Tuning an antibody against a stress-response A/B barrel protein

The target is a stress-response A/B barrel domain-containing protein from Dictyostelia. Its binding site spans helix, loop and strand, and the binder is an antibody Fv.

Target sequence: MSEQSLEHILFMQIKEDTSDTDIKRLTDCMEELKQLPGVLNISFGRNFSDRSGGYNWGYRVLFEKKSDLDFYGPHPIHEKLKAILNEVKSGPPLVCDYLVPKFPFNKY

Starting design: VH: QVQLVQSGAEVKKPGASVKVSCKAFGYTFTKYNIHWVRQAPGQGLEWVGWIDQSGRVAKYAQKFQGRVTMTRDTSISTAYMELSRLRSDDTAVYYCARNVDDGDKEYLDVWGQGTMVTVSS VL: DIQMTQSPSSVSASVGDRVTIACRASQDIIFFLNWYQQRPGKAPQLLIYAASNLQSGVPSRFSGSGSGTDFTLTINSLQPEDFATYYCQQQKQTPYTFGGGTKLEIK

This is the structural model for those sequences.
Amino acid sequence: MSEQSLEHILFMQIKEDTSDTDIKRLTDCMEELKQLPGVLNISFGRNFSDRSGGYNWGYRVLFEKKSDLDFYGPHPIHEKLKAILNEVKSGPPLVCDYLVPKFPFNKY
Amino acid sequence: QVQLVQSGAEVKKPGASVKVSCKAFGYTFTKYNIHWVRQAPGQGLEWVGWIDQSGRVAKYAQKFQGRVTMTRDTSISTAYMELSRLRSDDTAVYYCARNVDDGDKEYLDVWGQGTMVTVSS
Amino acid sequence: DIQMTQSPSSVSASVGDRVTIACRASQDIIFFLNWYQQRPGKAPQLLIYAASNLQSGVPSRFSGSGSGTDFTLTINSLQPEDFATYYCQQQKQTPYTFGGGTKLEIK
Repeated sequence: MSEQSLEHILFMQIKEDTSDTDIKRLTDCMEELKQLPGVLNISFGRNFSDRSGGYNWGYRVLFEKKSDLDFYGPHPIHEKLKAILNEVKSGPPLVCDYLVPKFPFNKY
Repeated sequence: QVQLVQSGAEVKKPGASVKVSCKAFGYTFTKYNIHWVRQAPGQGLEWVGWIDQSGRVAKYAQKFQGRVTMTRDTSISTAYMELSRLRSDDTAVYYCARNVDDGDKEYLDVWGQGTMVTVSS
Repeated sequence: DIQMTQSPSSVSASVGDRVTIACRASQDIIFFLNWYQQRPGKAPQLLIYAASNLQSGVPSRFSGSGSGTDFTLTINSLQPEDFATYYCQQQKQTPYTFGGGTKLEIK
């Protein structure tokens, strides 16, 4: 079909008493995930909106194409991330997946 | 066919422990979490806890904290729930169930047949 | 803990009737609400997940609706095999609590 990139966005519920050490375990794992084919960018940050609804962290992966999610999903590094999240989550995330046009490489 | 098969009925005295097994068939066991739910005779469903796909993380309802241990053995595709210091109000059918985690949707799609645990003096 | 309140606790209805069962959460659970059917002497079975998604193999006469704190299971054109107890369950946060159940009796 048309050539489009995938925005893979999660609003996460992470226990408020999660240590900086455990957050670092998450971010270290995300740095490994950045190296996977088709992963264009990852960001992870604390949600400071007062309309958060208890979703206190944001996670975003930009994939080159939709099918790159199929490689990412079962990858051992992603399974490691899920295991760490199981230790610190207080409930399931909300997931927002949508396709976007690719941007010119010199846009900025 | 996806199926969960549980161990047989148990009769225990107060103060004893019971360990219920739940063997998985027909799917990749290590891809799913296992939940345990109990039902006292004539009563509703009560969530006991869950064990994650790795077997390293478990979470329990507060009323069972300190008395329940959930484990799994991936080599034989089997999950376990052990409940200690049994009392008569622990008499129930104990179900295991497979949790589907579809990102933002979680639900118990396949249930074991149940294991009756009777605690009587 | 999130408490789930089902109503009514029981209902009698005739084959062909439309039945609605309510489930109310003590806190906002967005759409993290599942419905299960339990026939006498059997394990529960999933009907509806994430408030409104029909599980594969479940007849289309079952539907779920609602979000936030108020949810409804609807059975259109009740059949004899629908004689069972129905439970809602939230999976927004642990403990993943169930409603008290609604027993549906066929007249």

Every structure and binding effect here is computed rather than measured. Numbering runs sequentially along each chain, with no antibody scheme. Binder residues are marked heavy or light, and unmarked residues belong to the target.

At the start, heavy CDR-H2 meets the helix carrying N86 and E87, while CDR-H3 reaches K89 and the strand residues L94 and V95. The light chain covers Y55, P92 and L94. Each variant is built on, and compared with, the best design so far, called the template.

1. Light Q93 grazes S90, and light Y96 has no steady target contact. Is the light Q93K + light Y96W variant predicted to be the better binder? Result: No, predicted comparable, so the template stays. Neither new residue engages the target, which may explain the lack of effect.

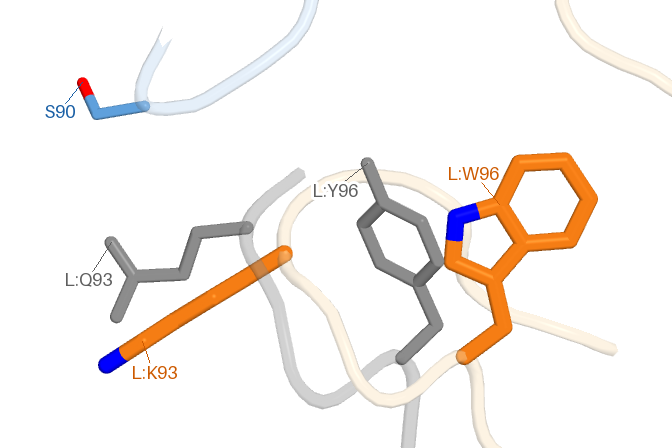
Light Q93K + light Y96W near target S90, with old side chains gray, new ones orange and target residues blue. Dashes in these pictures mark polar contacts in a single prediction; the discussion ignores those that don't recur across predictions.

2. Heavy D52 lies against N86 and hydrogen-bonds to it. Would heavy D52N bind better or worse than the template? Result: Neither; it is predicted about the same and is not kept. The asparagine only brushes N86 and E87, but heavy N33 and heavy Q53 gain hydrogen bonds to N86, perhaps compensating.

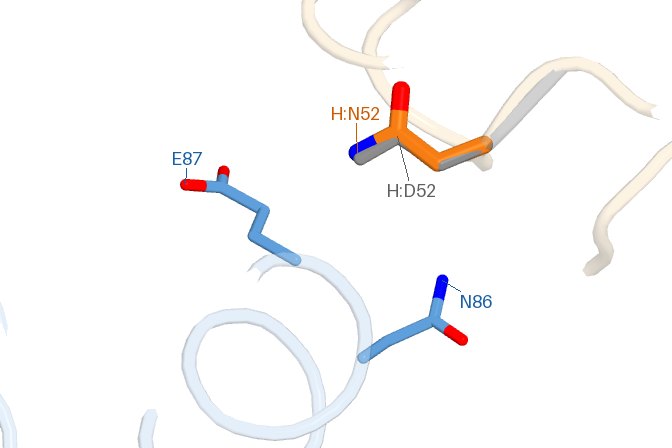
Heavy D52N near target N86 and E87, with the old binder laid onto the new pose.

3. Light F32 rests on P92 and L94. Would light F32W be a step backward? Result: No, the prediction is more like standing still, and the template stays. Tryptophan keeps both contacts and hydrogen-bonds to Y55, a gain possibly offset as heavy E106 loses its salt bridge with K89.

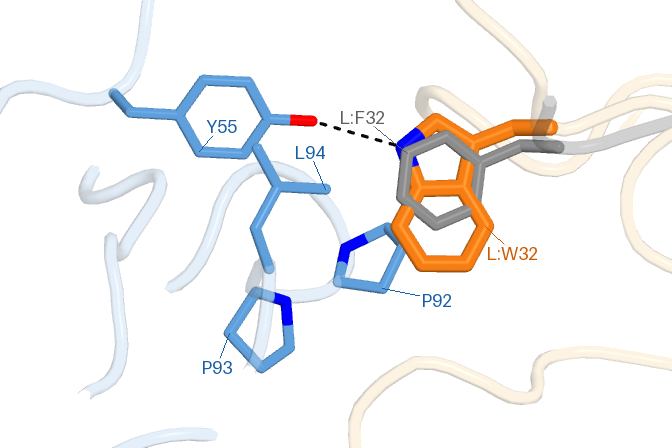
Light F32W near target Y55, P92 and L94.

4. Heavy D52 still hydrogen-bonds to N86 in the template. Does heavy D52T gain or lose affinity? Result: It gains a great deal of predicted affinity and becomes the template. Threonine sits against N86 and E87, while heavy Q53 reaches A83 and hydrogen-bonds to N86. Removing a negative charge near E87 may help, but asparagine does that too, so threonine's compact, branched shape probably matters.

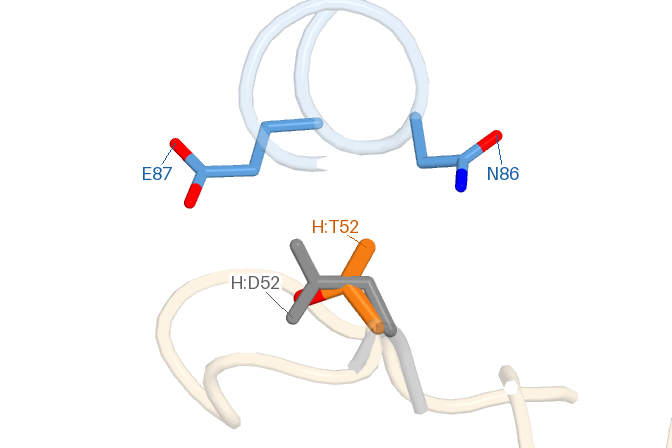
Heavy D52T near target N86 and E87, with the old binder laid onto the new pose.

5. Light F32 covers P92 and L94, and light T94 skims S90. Does light F32I + light T94I affect binding? Result: It seems to: predicted binding weakens sharply, and both edits are dropped. Light I94 still skims S90, but light I32 loses L94, and several CDR-H2 contacts disappear. Losing the broad aromatic ring is a plausible cause, though the edits are not separated.

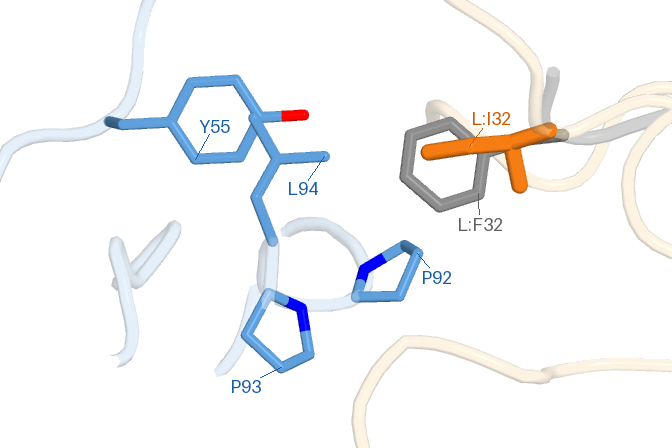
Light F32I near target Y55, P92 and L94.

6. Heavy T52 contacts N86 and E87, and heavy D104 lies along L94 and V95. Is heavy T52R + heavy D104E predicted to be the better binder? Result: No, predicted far worse, so the template stays. The complex cannot be modelled reliably, leaving no contacts to explain this. Arginine may simply be too large for threonine's place.

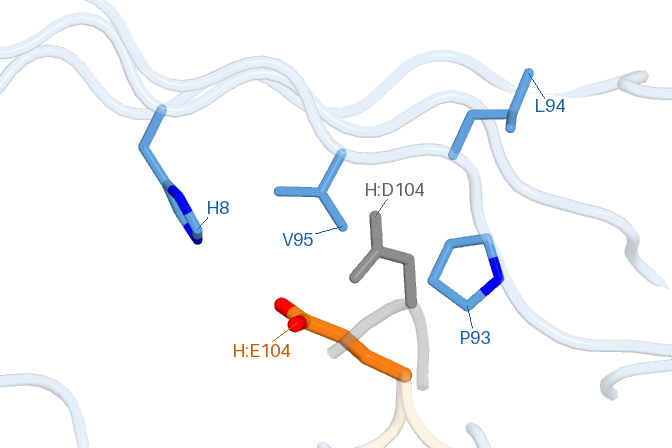
Heavy D104E near target P93, L94 and V95.

7. Heavy R56 forms a salt bridge with E87 near the like-charged R25, and light K92 brushes Q13, Y55 and the S90 to P92 loop. Would heavy R56T + light K92I bind better or worse? Result: Far worse than the template in the prediction, so neither is kept. Heavy T56 hydrogen-bonds to E87, light I92 no longer reaches Y55, and heavy W50 comes away from N86. Either edit, or their combination, could be responsible.

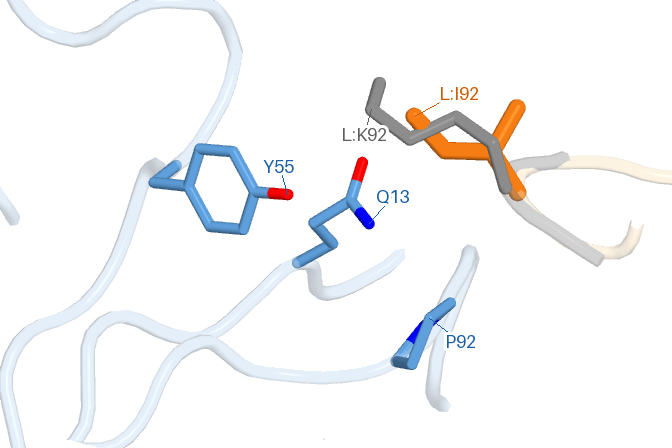
Light K92I near target Q13, Y55 and P92.

8. Heavy N33 grazes N86 and K89, and light Y96 just reaches G91. Would heavy N33G + light Y96H be a step backward? Result: Yes, predicted binding worsens, and the template stays. Neither replacement holds a contact, and heavy W50 loses K89, although heavy D101 gains a hydrogen bond to N86. The original side chains may support their neighbours.

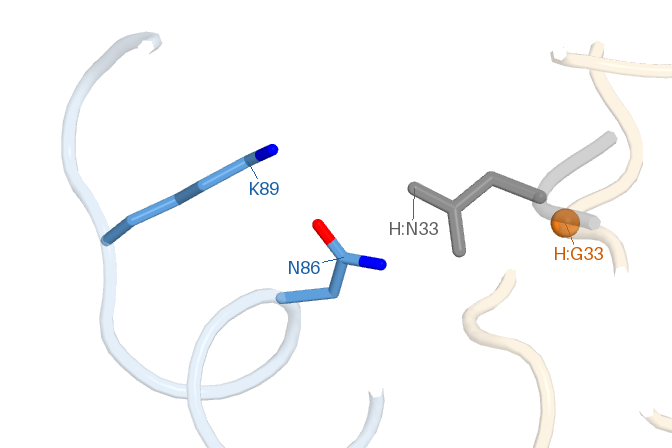
Heavy N33G near target N86 and K89.

9. Heavy K59 has no steady contact in this template, and light Q91 skims P92. Does heavy K59H + light Q91V gain or lose affinity? Result: It gains predicted affinity, and both edits carry forward. Heavy H59 hydrogen-bonds to the N86 backbone, while light V91 still skims P92. Light K92 now hydrogen-bonds to Q13, and the backbones of light T94 and target S90 pair up. These bonds probably help, but neither edit can take sole credit.

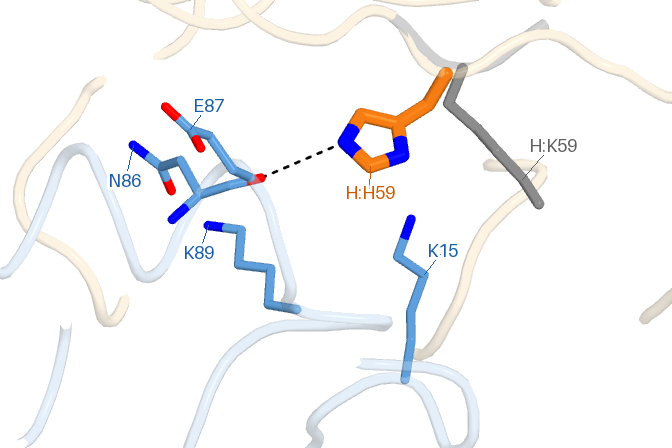
Heavy K59H near target K15, N86, E87 and K89.

10. Heavy T52 sits against N86 and E87, and heavy R56 pairs with E87. Does heavy T52K + heavy R56Y affect binding? Result: It seems to: predicted binding weakens greatly, and the template stays. The pose is too uncertain to read contacts from. As in variant 6, a long, positive side chain at heavy 52 is a suspect, though never tested alone.

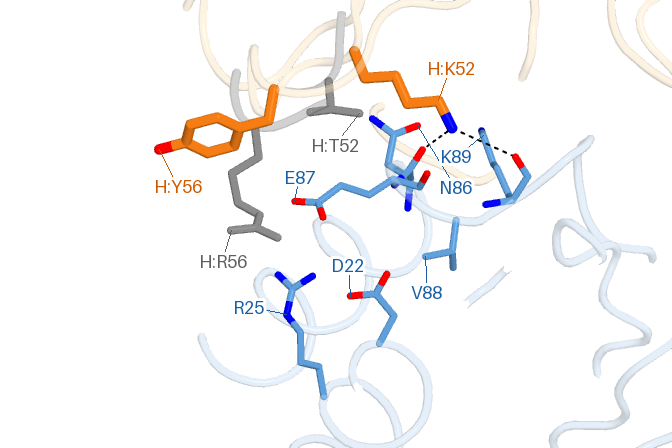
Heavy T52K + heavy R56Y near target R25, N86, E87 and K89.

11. Heavy V57 leans on E87, and light Y96 brushes S90, G91 and P92. Is heavy V57E + light Y96M predicted to be the better binder? Result: No, predicted worse, so both are dropped. Light M96 makes no steady contact. Heavy E57 still meets E87, but heavy W50, heavy T52 and heavy H59 lose contacts with N86. Repulsion between the glutamates may unsettle the loop.

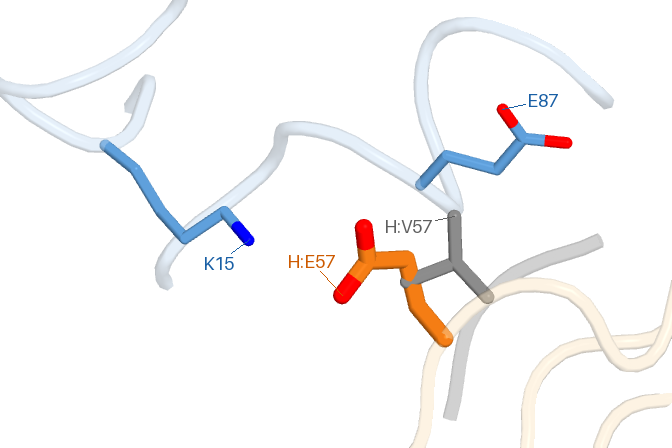
Heavy V57E near target K15 and E87.

12. Heavy R56 pairs with E87, and heavy D104 now rests on P93 and V95. Would heavy R56Y + heavy D104F bind better or worse? Result: Worse than the template, as modelled, so neither is kept. Heavy Y56 only grazes E87, heavy F104 only grazes P92 and P93, and light T94 loses its backbone bond to S90. Bulky rings may fit poorly at one or both positions.

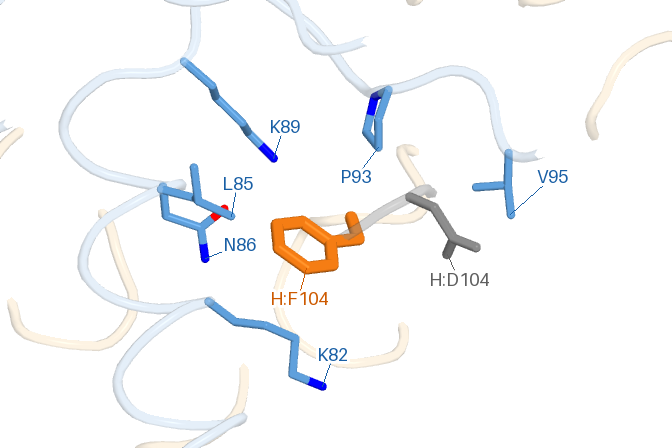
Heavy D104F near target K89, P93 and V95.

13. Heavy D104 touches P93 and V95. Would heavy D104N be a step backward? Result: No, predicted binding stands about still, and the template stays. Asparagine keeps P93 but loses V95, suggesting that the negative charge is dispensable here.

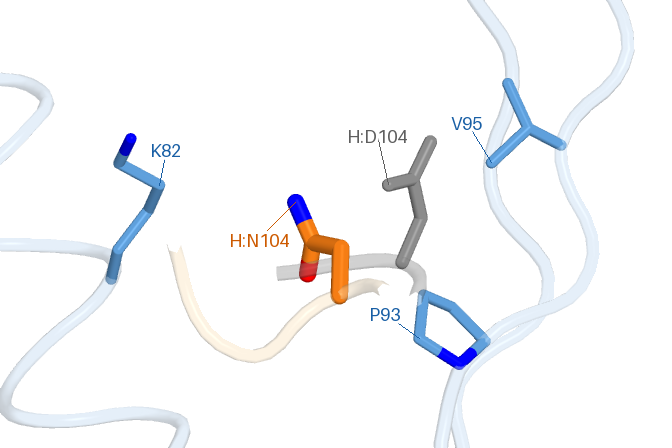
Heavy D104N near target K82, P93 and V95.

14. Light K92 lies against Y55 and hydrogen-bonds to Q13 through both backbone and side chain. Does light K92F gain or lose affinity? Result: Neither; predicted affinity is conserved, and the template stays. Phenylalanine retains Y55 and the backbone bond, while a new bond from light Q93 to Q13 may replace the lysine's.

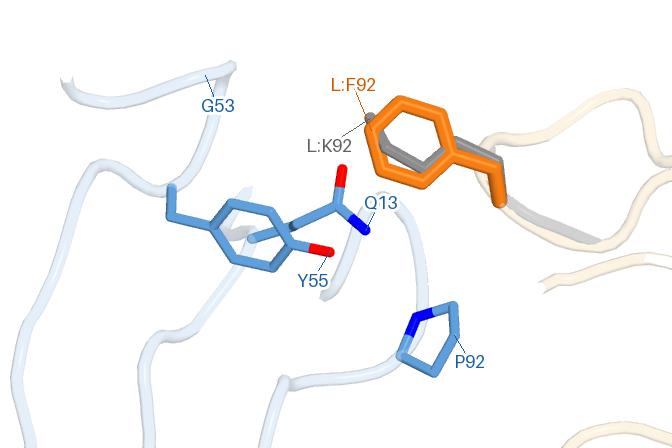
Light K92F near target Q13, G53, Y55 and P92.

15. Heavy D102 just reaches K82, and light Q93 skims S90 and G91. Does heavy D102E + light Q93N affect binding? Result: It seems to: predicted binding improves, and this becomes the template. Heavy E102 has no steady contact, whereas light N93 hydrogen-bonds to Q13 and the S90 backbone. The shorter amide appears to suit this loop, but the gain belongs to the pair.

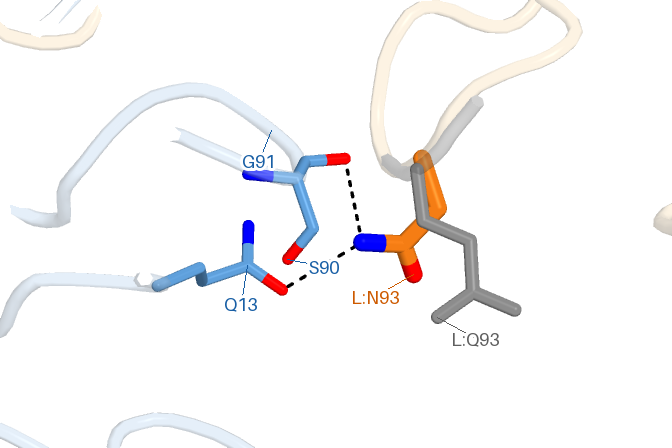
Light Q93N near target Q13, S90 and G91.

16. Light F32 still covers P92 and L94. Is light F32W predicted to be the better binder on this template? Result: No, predicted worse, so phenylalanine stays. Tryptophan keeps P92 but, unlike in variant 3, loses L94, and heavy D104 leaves V95. The intervening edits may leave less room for the larger ring.

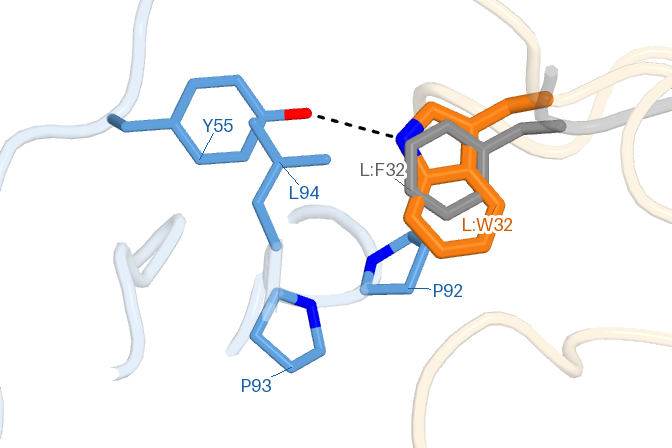
Light F32W near target Y55, P92 and L94.

17. Heavy R56 keeps its salt bridge with E87, close to R25. Would heavy R56N bind better or worse? Result: Neither; it is predicted about the same, and the template stays. Asparagine hydrogen-bonds to E87, and relief from repulsion by R25 may balance the lost salt bridge.

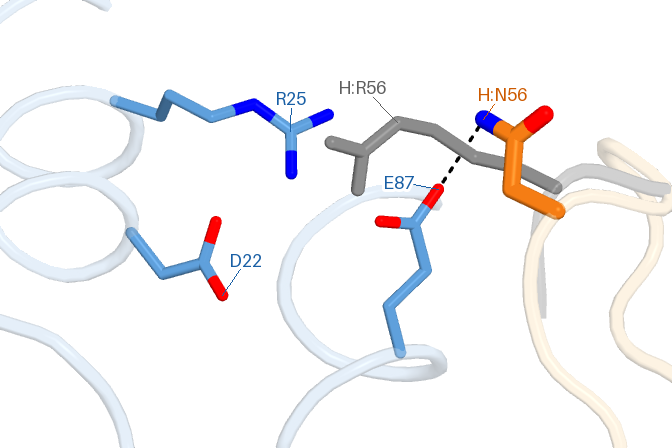
Heavy R56N near target D22, R25 and E87.

The best design overall is variant 15, carrying heavy D52T + heavy K59H + heavy D102E + light Q91V + light Q93N. It is predicted to bind far better than the start, with a confidently modelled interface.

Final design: VH: QVQLVQSGAEVKKPGASVKVSCKAFGYTFTKYNIHWVRQAPGQGLEWVGWITQSGRVAHYAQKFQGRVTMTRDTSISTAYMELSRLRSDDTAVYYCARNVDEGDKEYLDVWGQGTMVTVSS VL: DIQMTQSPSSVSASVGDRVTIACRASQDIIFFLNWYQQRPGKAPQLLIYAASNLQSGVPSRFSGSGSGTDFTLTINSLQPEDFATYYCQQVKNTPYTFGGGTKLEIK

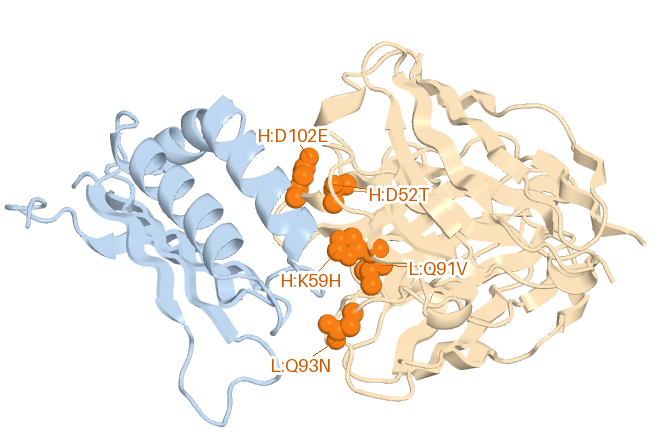
The final complex, with the target pale blue, the binder pale orange and side chains that differ from the start as orange spheres.

What does this target want from a binder? At the N86 and E87 helix, the predictions favor a close fit by CDR-H2. Compact, neutral threonine at heavy 52 gives the only gain traced to a single edit. Around it, heavy W50 and heavy V57 supply packing, heavy Q53 and heavy H59 supply hydrogen bonds, and heavy 56 accepts arginine or asparagine. In CDR-H3, acidic heavy D101 and heavy E106 pair with K89, while heavy 104 accepts aspartate or asparagine.

Over Y55, P92 and L94, the predictions favor hydrophobic cover from light I30, light F31 and light F32, with phenylalanine the most dependable residue tried at light 32. At Q13 and S90 they favor hydrogen bonds from light N93 and the CDR-L3 backbone, with lysine or phenylalanine at light 92.

The predictions argue against long, positive residues at heavy 52, an acid at heavy 57, aromatic rings at heavy 56 and heavy 104, and trimming heavy N33 or light Y96. Because these warnings come from paired edits, each remains an inference.